The surface this nanobody covers is a mixed one: a greasy hollow lined with aromatic and aliphatic side chains, bordered by polar residues and several acidic ones. It belongs to a DUF6318 family protein from Actinomyces bovis, and the sequence shown may be only one domain of it. Both the structures and the rankings below were computed, not measured at the bench.

Target sequence: MDDNTPQGAAKSAQYFLKLYTYAFATGDTSQLAAMSDDECVFCNSVIGNVKQVHDPGGWADHWDFEIESTRYGKPENGEDYLIIEFTLTNPGTLLYQADGTSKQTDAEANQTLRISLAYASGRWTVRGGGNVK
Starting nanobody, the first parent sequence: QVQLVETGGGLVQPGGSLKLSCAASGSISSFFAMGWYRQAPGKQRELVATMQLDGTTYSEDSVKGRFTISRDNAKNTVYLQMNSLKPEDTAVYYCNALSLKDFFKSYWGQGTQVTVSS

In silico complex, binder last:
């Protein structure tokens, strides 16, 4: 994943998704933050959401995204980052509240998630992302 | 999409009180949590208080005993009652709602200024 290639970027984006679910399950955002640009609005939103679940005493059951396909692209305006676009299913998970009760999140099939990455200092850094419908 | 609108900010003297309101354009029962963040000049945005759907609340240590989060489900509104205000509470206060959908997407209001000054 550390190769300066589209395949390296795709592997880094997959690893980011594993850190995403790991952070919601454990409350540990340190590895996700370490591969995220400080100005990544999407990354900072994820970190904040994990805190809002975990700081009161909640957590998510472990889950994984099911990646069905991956596309690569460059931004239309000639900027120097790569876009990785996943078609995936989010199978859902249980979110526990501080009192021990839980809410099941719905399974969401045929979701499109875009992650933008830039190569710097021998690795890919996530610069942005979001769900695209 | 969900819109969040904060009101109730303003200028207040130390020791005073304010009540912030956050009105949601949709049902607040559809969110996992709603809460308040604040950002002082030159600082990072920080969580102040949050309420989960079950009514469980959390407040950061610097505001415990002074700030109380509450809600009115019929009005789709979350409140922050701020008592014993101090100059260090001066900040823009933002409402936030954490969705159960769209990769736990959160929504933000535009913010309301709170200034504590003599």
């Amino acid at each position: 994943m550390d190769d300066n290639t589209p395949q390296g970027a795709a592997k880094s984006a997959q690893y980011f998704l594993k850190l995403y679910t790991y952070a919601f399950a454990t409350g540990d955002t340190s590895q996700l933050a370490a591969m995220s640009d400080d100005e990544c609005v999407f990354c900072n939103s994820v970190i904040g959401n994990v805190k809002q679940v975990h700081d009161p005493g909640g957590w998510a059951d472990h889950w994984d995204f099911e990646i069905e396909s991956t596309r690569y692209g460059k931004p239309e305006n000639g900027e120097d980052y790569l876009i990785i676009e996943f078609t995936l299913t989010n199978p859902g998970t249980l979110l526990y509240q501080a009192d021990g009760t839980s809410k099941q999140t719905d399974a969401e099939a045929n979701q499109t998630l875009r992650i933008s990455l830039a190569y710097a200092s021998g690795r890919w850094t996530v610069r942005g992302g979001g769900n695209v419908k | 999409q969900v819109q969040l609108v904060e009101t109730g900010g303003g200028l207040v003297q130390p020791g005073g009180s304010l009540k912030l309101s956050c009105a949601a354009s949709g049902s607040i029962s559809s969110f996992f949590a709603m809460g308040w963040y604040r950002q002082a000049p030159g600082k990072q945005r920080e969580l102040v208080a949050t309420m989960q759907l079950d009514g469980t609340t959390y407040s950061e240590d610097s505001v415990k005993g002074r700030f109380t989060i509450s809600r009115d489900n019929a009005k789709n509104t979350v409140y922050l009652q701020m008592n014993s205000l101090k100059p260090e509470d001066t900040a823009v206060y933002y409402c936030n709602a954490l969705s159960l959908k769209d990769f736990f997407k959160s929504y933000w209001g535009q913010g309301t200024q709170v200034t504590v000054s003599s």

Residues are numbered sequentially along each chain, not by an antibody scheme. In the starting model, Phe103 of the binder's CDR3 filled the hollow among target residues Phe65, Leu88, Gln111, Leu113 and Asn131, and neighboring Phe104 lay against Phe24, Trp63 and Thr105. CDR2 ran along target residues Gln97 to Asp99, while CDR1 placed Phe32 on Val53, Leu95, Tyr96 and Gln97.

The first mutant carried Gly35→Pro/Ser106→Asp. Gly35, in CDR1, made only slight contact with target Gln52; Ser106, in CDR3, hydrogen-bonded to target Asn49. The mutant ranked far worse, and its binding pose was too uncertain to read contacts from. Proline's rigid ring may not have suited the glycine position, but the pair was not separated. The parent sequence stayed as it was.

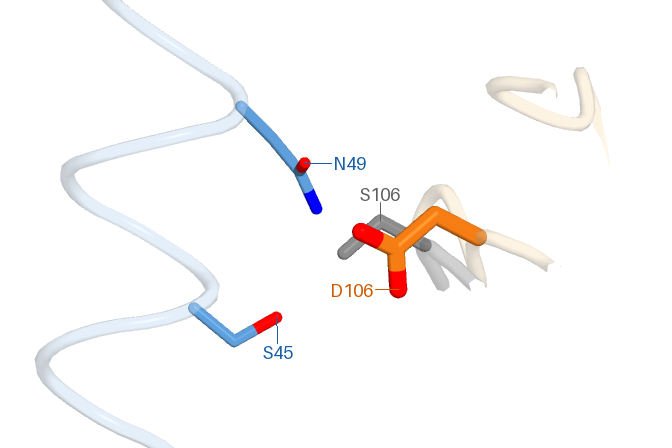
Ser106→Asp near target residues Ser45 and Asn49, with the old side chain in gray, the new one in orange and the target's residues in blue. In every panel, a dashed line is a polar contact in that particular model; only those that persist from model to model count as bonds in the text.

Next came Phe32→Tyr/Gln52→Arg/Phe103→Gly. Besides the two phenylalanines described above, this altered CDR2 residue Gln52, which lay against target Pro56 and whose side chain hydrogen-bonded to the backbone of target Ala98. This mutant also ranked far worse, without a trustworthy pose. Glycine would leave the hollow unfilled, a likely part of the harm, though three changes came together. The parent was kept.

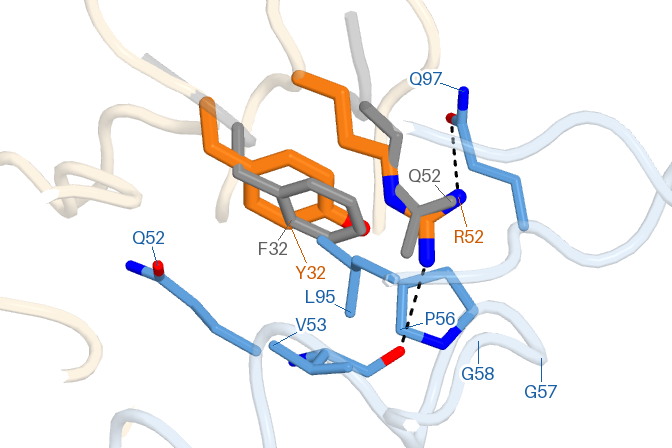
Phe32→Tyr and Gln52→Arg beside target residues Gln52, Val53, Pro56, Leu95 and Gln97.

Gly35→Leu/Ser106→Ala returned to the two positions of the first mutant, with the same starting contacts: Gly35 close to target Gln52, Ser106 hydrogen-bonded to target Asn49. The result ranked far worse and had no reliable pose. Alanine cannot replace serine's side-chain hydrogen bond, and leucine adds bulk where there was none; either could have contributed. The parent did not change.

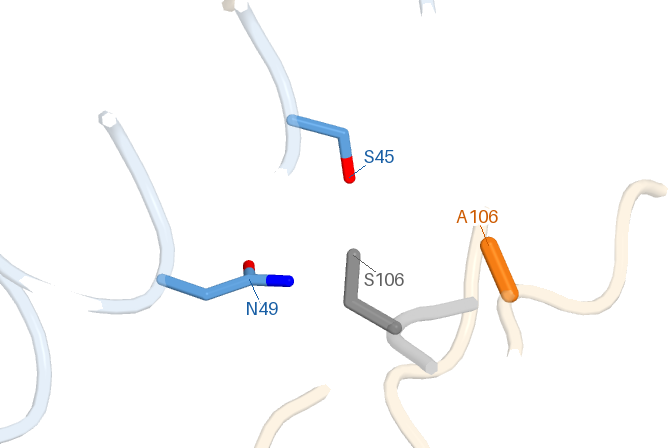
Ser106→Ala near target residues Ser45 and Asn49.

Gln52→Tyr/Phe103→Ile paired the CDR2 glutamine, with its contacts to target Pro56 and Ala98, with the CDR3 phenylalanine in the hollow. The mutant was expected to hurt binding badly, and the model gave no dependable contacts. Isoleucine is greasy but smaller than phenylalanine and not aromatic, so it may have filled the hollow poorly; the tyrosine could equally be to blame. The parent sequence stood.

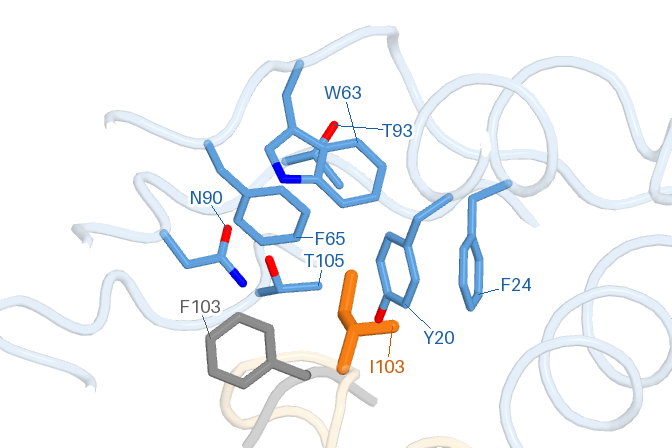
Phe103→Ile with target residues Tyr20, Phe24, Trp63 and Phe65.

Leu53→Trp/Asp54→Phe/Phe104→Trp enlarged three side chains. In CDR2, Leu53 lay against target Lys103, and Asp54 touched Gln97 and sat near the like-charged Asp99; the backbones of both hydrogen-bonded to target Gln97. Phe104 occupied its aromatic site in the target. Far worse was the ranking, again with an unreliable pose. Crowding is a reasonable suspicion, but no single change can be blamed. The parent was retained.

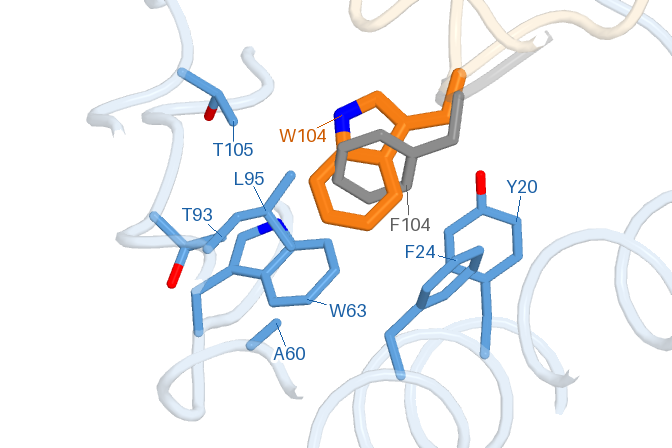
Phe104→Trp among target residues Tyr20, Phe24, Trp63 and Thr105.

Asp54→Ser was made alone, at the CDR2 residue whose negative charge sat close to target Asp99. This mutant ranked better. Ser54 kept the backbone hydrogen bond to target Gln97 and added one from its side chain. Removing the repulsion between like charges probably helped. The mutant became the new parent sequence.

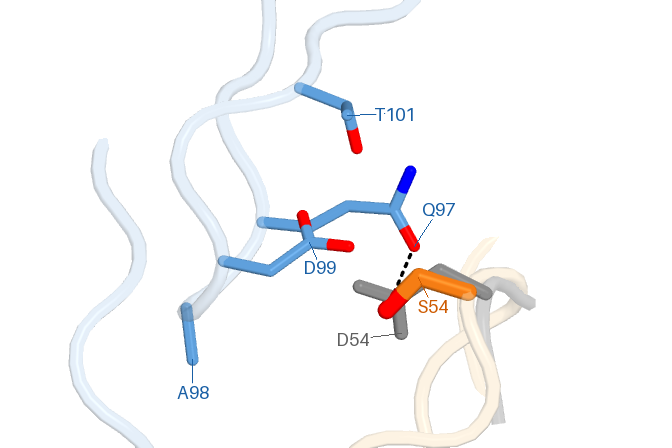
Asp54→Ser beside target residues Gln97, Ala98, Asp99 and Thr101.

Ser54→His/Asp102→Asn followed. Ser54 had its two hydrogen bonds to target Gln97; Asp102, in CDR3, made a backbone hydrogen bond to target Glu108 despite the like charge nearby. The mutant ranked worse. His54 actually gained contact with target Thr101, and Asn102 kept its backbone bond, so the contacts do not explain the drop. The Ser54 parent was kept.

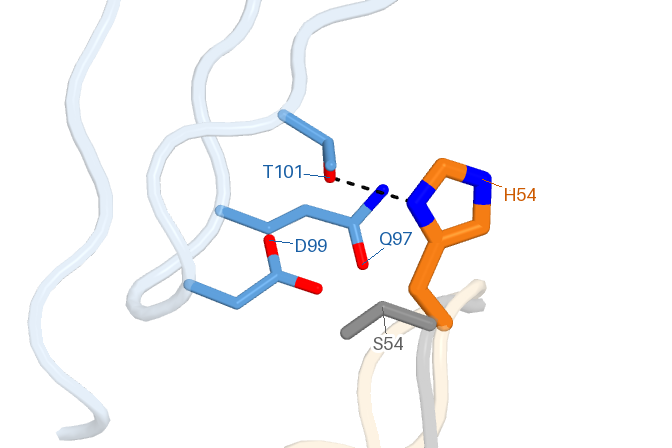
Ser54→His near target residues Gln97, Asp99 and Thr101.

Gln52→Glu/Phe104→Leu came next. Binder Gln52 now hydrogen-bonded through its side chain to the backbones of target Val53 and Ala98, and Phe104 still held its aromatic site. Together the changes ranked far worse, with no reliable pose. Glutamate brings a negative charge and leucine loses the aromatic ring; either may matter, and they were not tested apart. The parent remained.

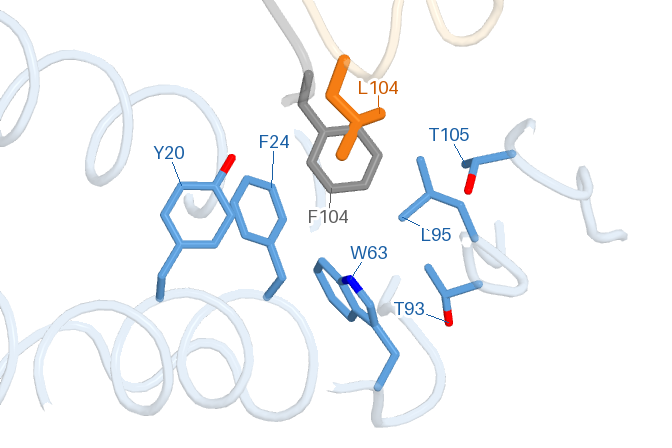
Phe104→Leu, laid onto the parent's pose, with target residues Tyr20, Phe24, Trp63 and Thr105.

Phe32→Met/Leu98→Phe/Ser106→Val touched CDR1 and both ends of the CDR3 contact. Leu98 lay against target Asn49, the same residue Ser106 hydrogen-bonded to. The mutant ranked worse. Met32 lost target Val53 and Tyr96, Phe98 gained Gln52 and Val53, and Val106 merely leaned on Ser45. Losing the polar contact at 106 may have cost something, but the three changes cannot be untangled. The parent was unchanged.

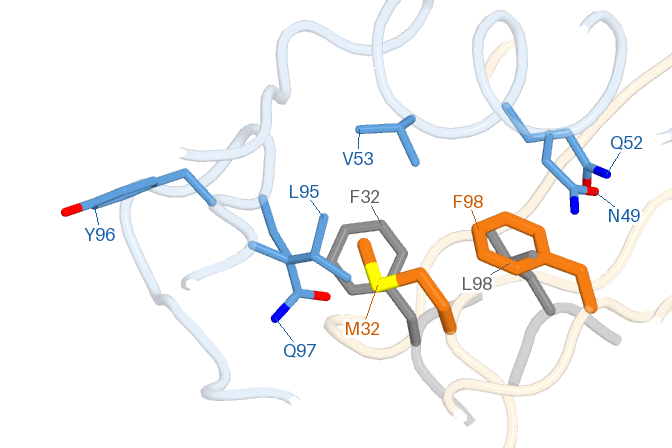
Phe32→Met and Leu98→Phe with target residues Asn49, Gln52, Val53, Leu95 and Gln97.

Leu53→Ser/Leu98→Met/Asp102→Gly altered the CDR2 residue against target Lys103, the CDR3 residue against Asn49 and the aspartate near Glu108. It ranked better. Ser53 gave up Lys103 but added a side-chain hydrogen bond to target Gln97, Met98 also reached Val53, and Gly102 kept its backbone bond to Glu108 without the like charge. That lost repulsion may have helped, though credit cannot be divided. This mutant became the parent.

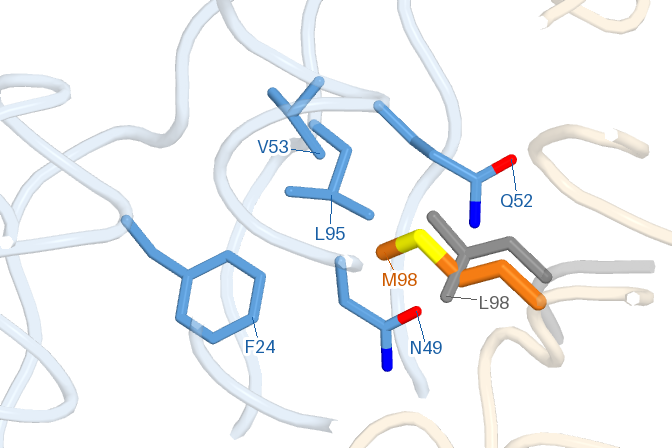
Leu98→Met near target residues Phe24, Asn49, Gln52 and Val53.

Ser106→Gly tested one position alone, where serine now hydrogen-bonded to target Ser45 and Asn49. The mutant ranked worse. Gly106 scarcely met either residue, and the missing side-chain hydrogen bonds are the likely reason. The parent was kept.

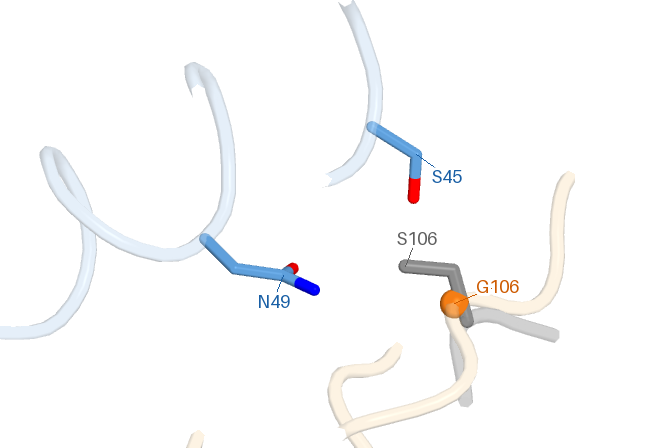
Ser106→Gly at target residues Ser45 and Asn49.

Ser106→Gln put a longer polar side chain in the same place. It ranked level with the parent. Gln106 hydrogen-bonded to Asn49 and to the backbone of Ser45 and lay against both, but Phe103 lost contact with target Leu88 and Gln111; gains and losses may have balanced. The parent kept Ser106.

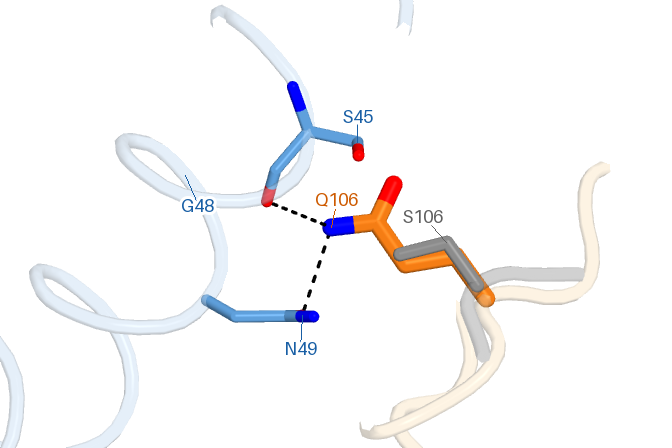
Ser106→Gln near target residues Ser45, Gly48 and Asn49.

Lys101→Ser/Ser106→Gln repeated that change beside another. Lys101, in CDR3, had only grazed target Asp106 and Glu108. The pair ranked better and became the new parent. Gln106 behaved as before, and the backbone of Gly102 gained a hydrogen bond to target Asn90. Since Ser106→Gln alone had ranked level, the gain points to Lys101→Ser or to the two acting together; Ser101's own faint contacts do not explain it.

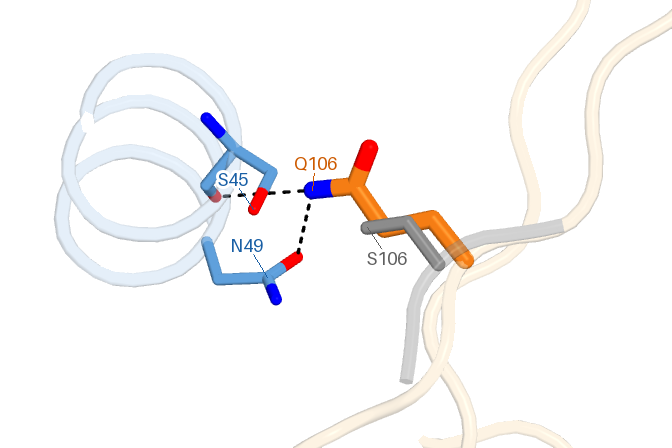
Ser106→Gln, from the mutant that also carried Lys101→Ser, beside target residues Ser45 and Asn49.

Gln106→Glu replaced the new amide, bonded to target Ser45 and Asn49, with a negatively charged side chain of similar size. No real difference in rank resulted. Glu106 kept a hydrogen bond to Ser45 and lay against both residues, so similar size and polarity may be why it was tolerated. The parent retained Gln106.

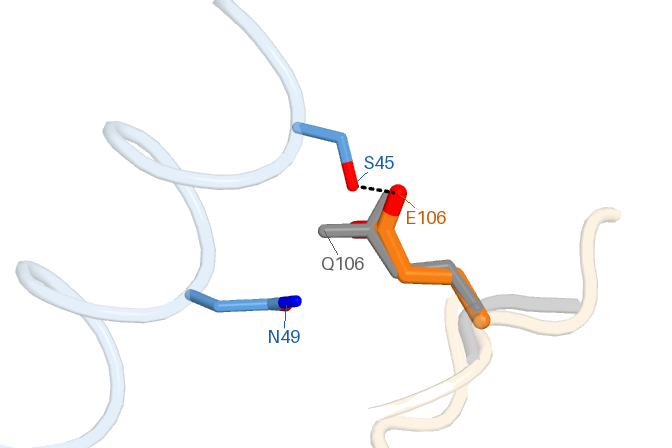
Gln106→Glu at target residues Ser45 and Asn49.

Phe32→Tyr/Thr50→Asp/Gln52→Arg combined CDR1 and CDR2. Thr50 hydrogen-bonded to target Gln52 and touched Pro56, while binder Gln52 bonded to the backbones of target Gln52, Val53 and Ala98. The mutant ranked far worse, this time with a readable pose. Tyr32 gained a hydrogen bond to the backbone of Tyr96, but Asp50 lost its bond and Arg52 lost those to Val53 and Ala98. These lost polar contacts probably outweighed the gain. The parent stayed.

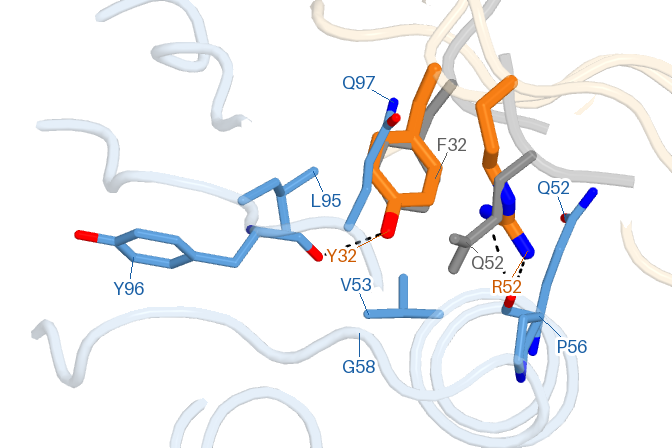
Phe32→Tyr and Gln52→Arg with target residues Gln52, Val53, Pro56, Tyr96 and Gln97.

Ser54→Tyr/Thr56→Phe placed two aromatic rings in CDR2, where Ser54 hydrogen-bonded to target Gln97 and Thr56 touched Ala98. The mutant ranked worse. Both rings touched more of the target, yet the side-chain bond from residue 54 and the backbone bond from Ser53 to Gln97 vanished. Losing those bonds may have outweighed the added contact. The parent was not replaced.

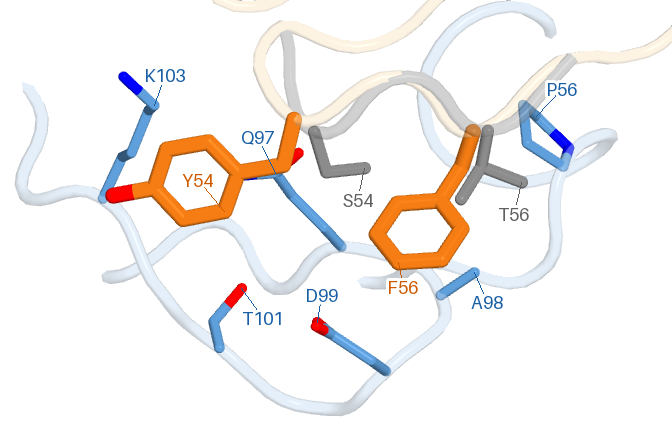
Ser54→Tyr and Thr56→Phe near target residues Gln97, Ala98, Asp99, Thr101 and Lys103.

Gln52→Lys changed the central CDR2 glutamine alone, with its side-chain bonds to the backbones of target Gln52, Val53 and Ala98. It ranked far worse, and no pose could be trusted. Swapping a neutral amide for a positive charge probably disrupted that polar network. The parent sequence was again kept.

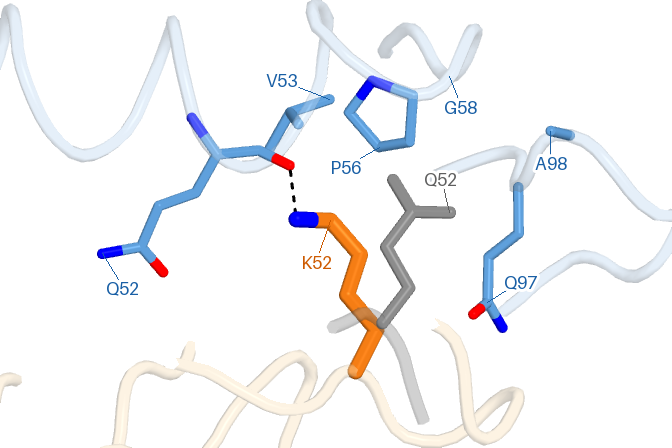
Gln52→Lys beside target residues Gln52, Val53, Pro56, Gln97 and Ala98.

That was the last mutant, so the overall best was the parent with Leu53→Ser, Asp54→Ser, Leu98→Met, Lys101→Ser, Asp102→Gly and Ser106→Gln. It ranked far better than the starting nanobody, with a confidently predicted interface.

Final nanobody: QVQLVETGGGLVQPGGSLKLSCAASGSISSFFAMGWYRQAPGKQRELVATMQSSGTTYSEDSVKGRFTISRDNAKNTVYLQMNSLKPEDTAVYYCNAMSLSGFFKQYWGQGTQVTVSS

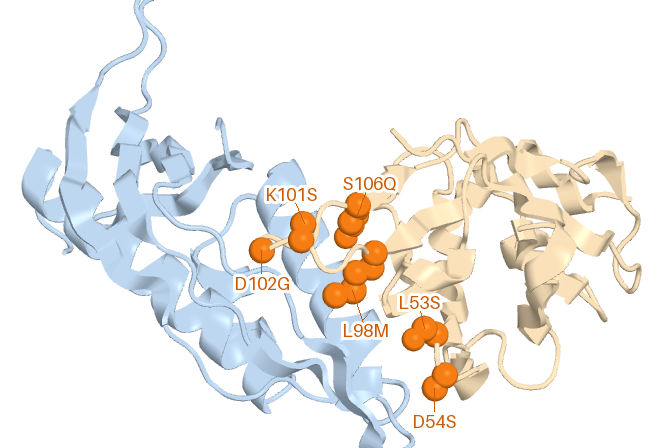
The whole final complex, with the target in pale blue, the binder in pale orange and the side chains that differ from the start as orange spheres.

For this target, the predictions favor a binder that keeps Gln52 in CDR2: lysine alone was expected to hurt badly, and arginine, tyrosine and glutamate all appeared in mutants that ranked far worse. Beside it, position 54 favors a small, polar, uncharged side chain. Serine beat aspartate on its own, while histidine, tyrosine and phenylalanine appeared only in losing combinations. Serine at 53 also suits target Gln97, though it arrived with other changes.

In CDR3, Phe103 and Phe104 carry the greasy contact. Every replacement tried there ranked far worse, always in company, so keeping both is prudent, not proven. The same caution covers Phe32 and Gly35 in CDR1. Position 106 wants a polar side chain that can reach target Ser45 and Asn49: serine, glutamine and glutamate ranked about level in the later parents, while glycine alone was worse. Near target Asp99 and Glu108, the predictions favor avoiding negative charge at binder positions 54 and 102, with the evidence clear at 54 and shared with other changes at 102. Above all, extra contact was no guarantee of a better rank.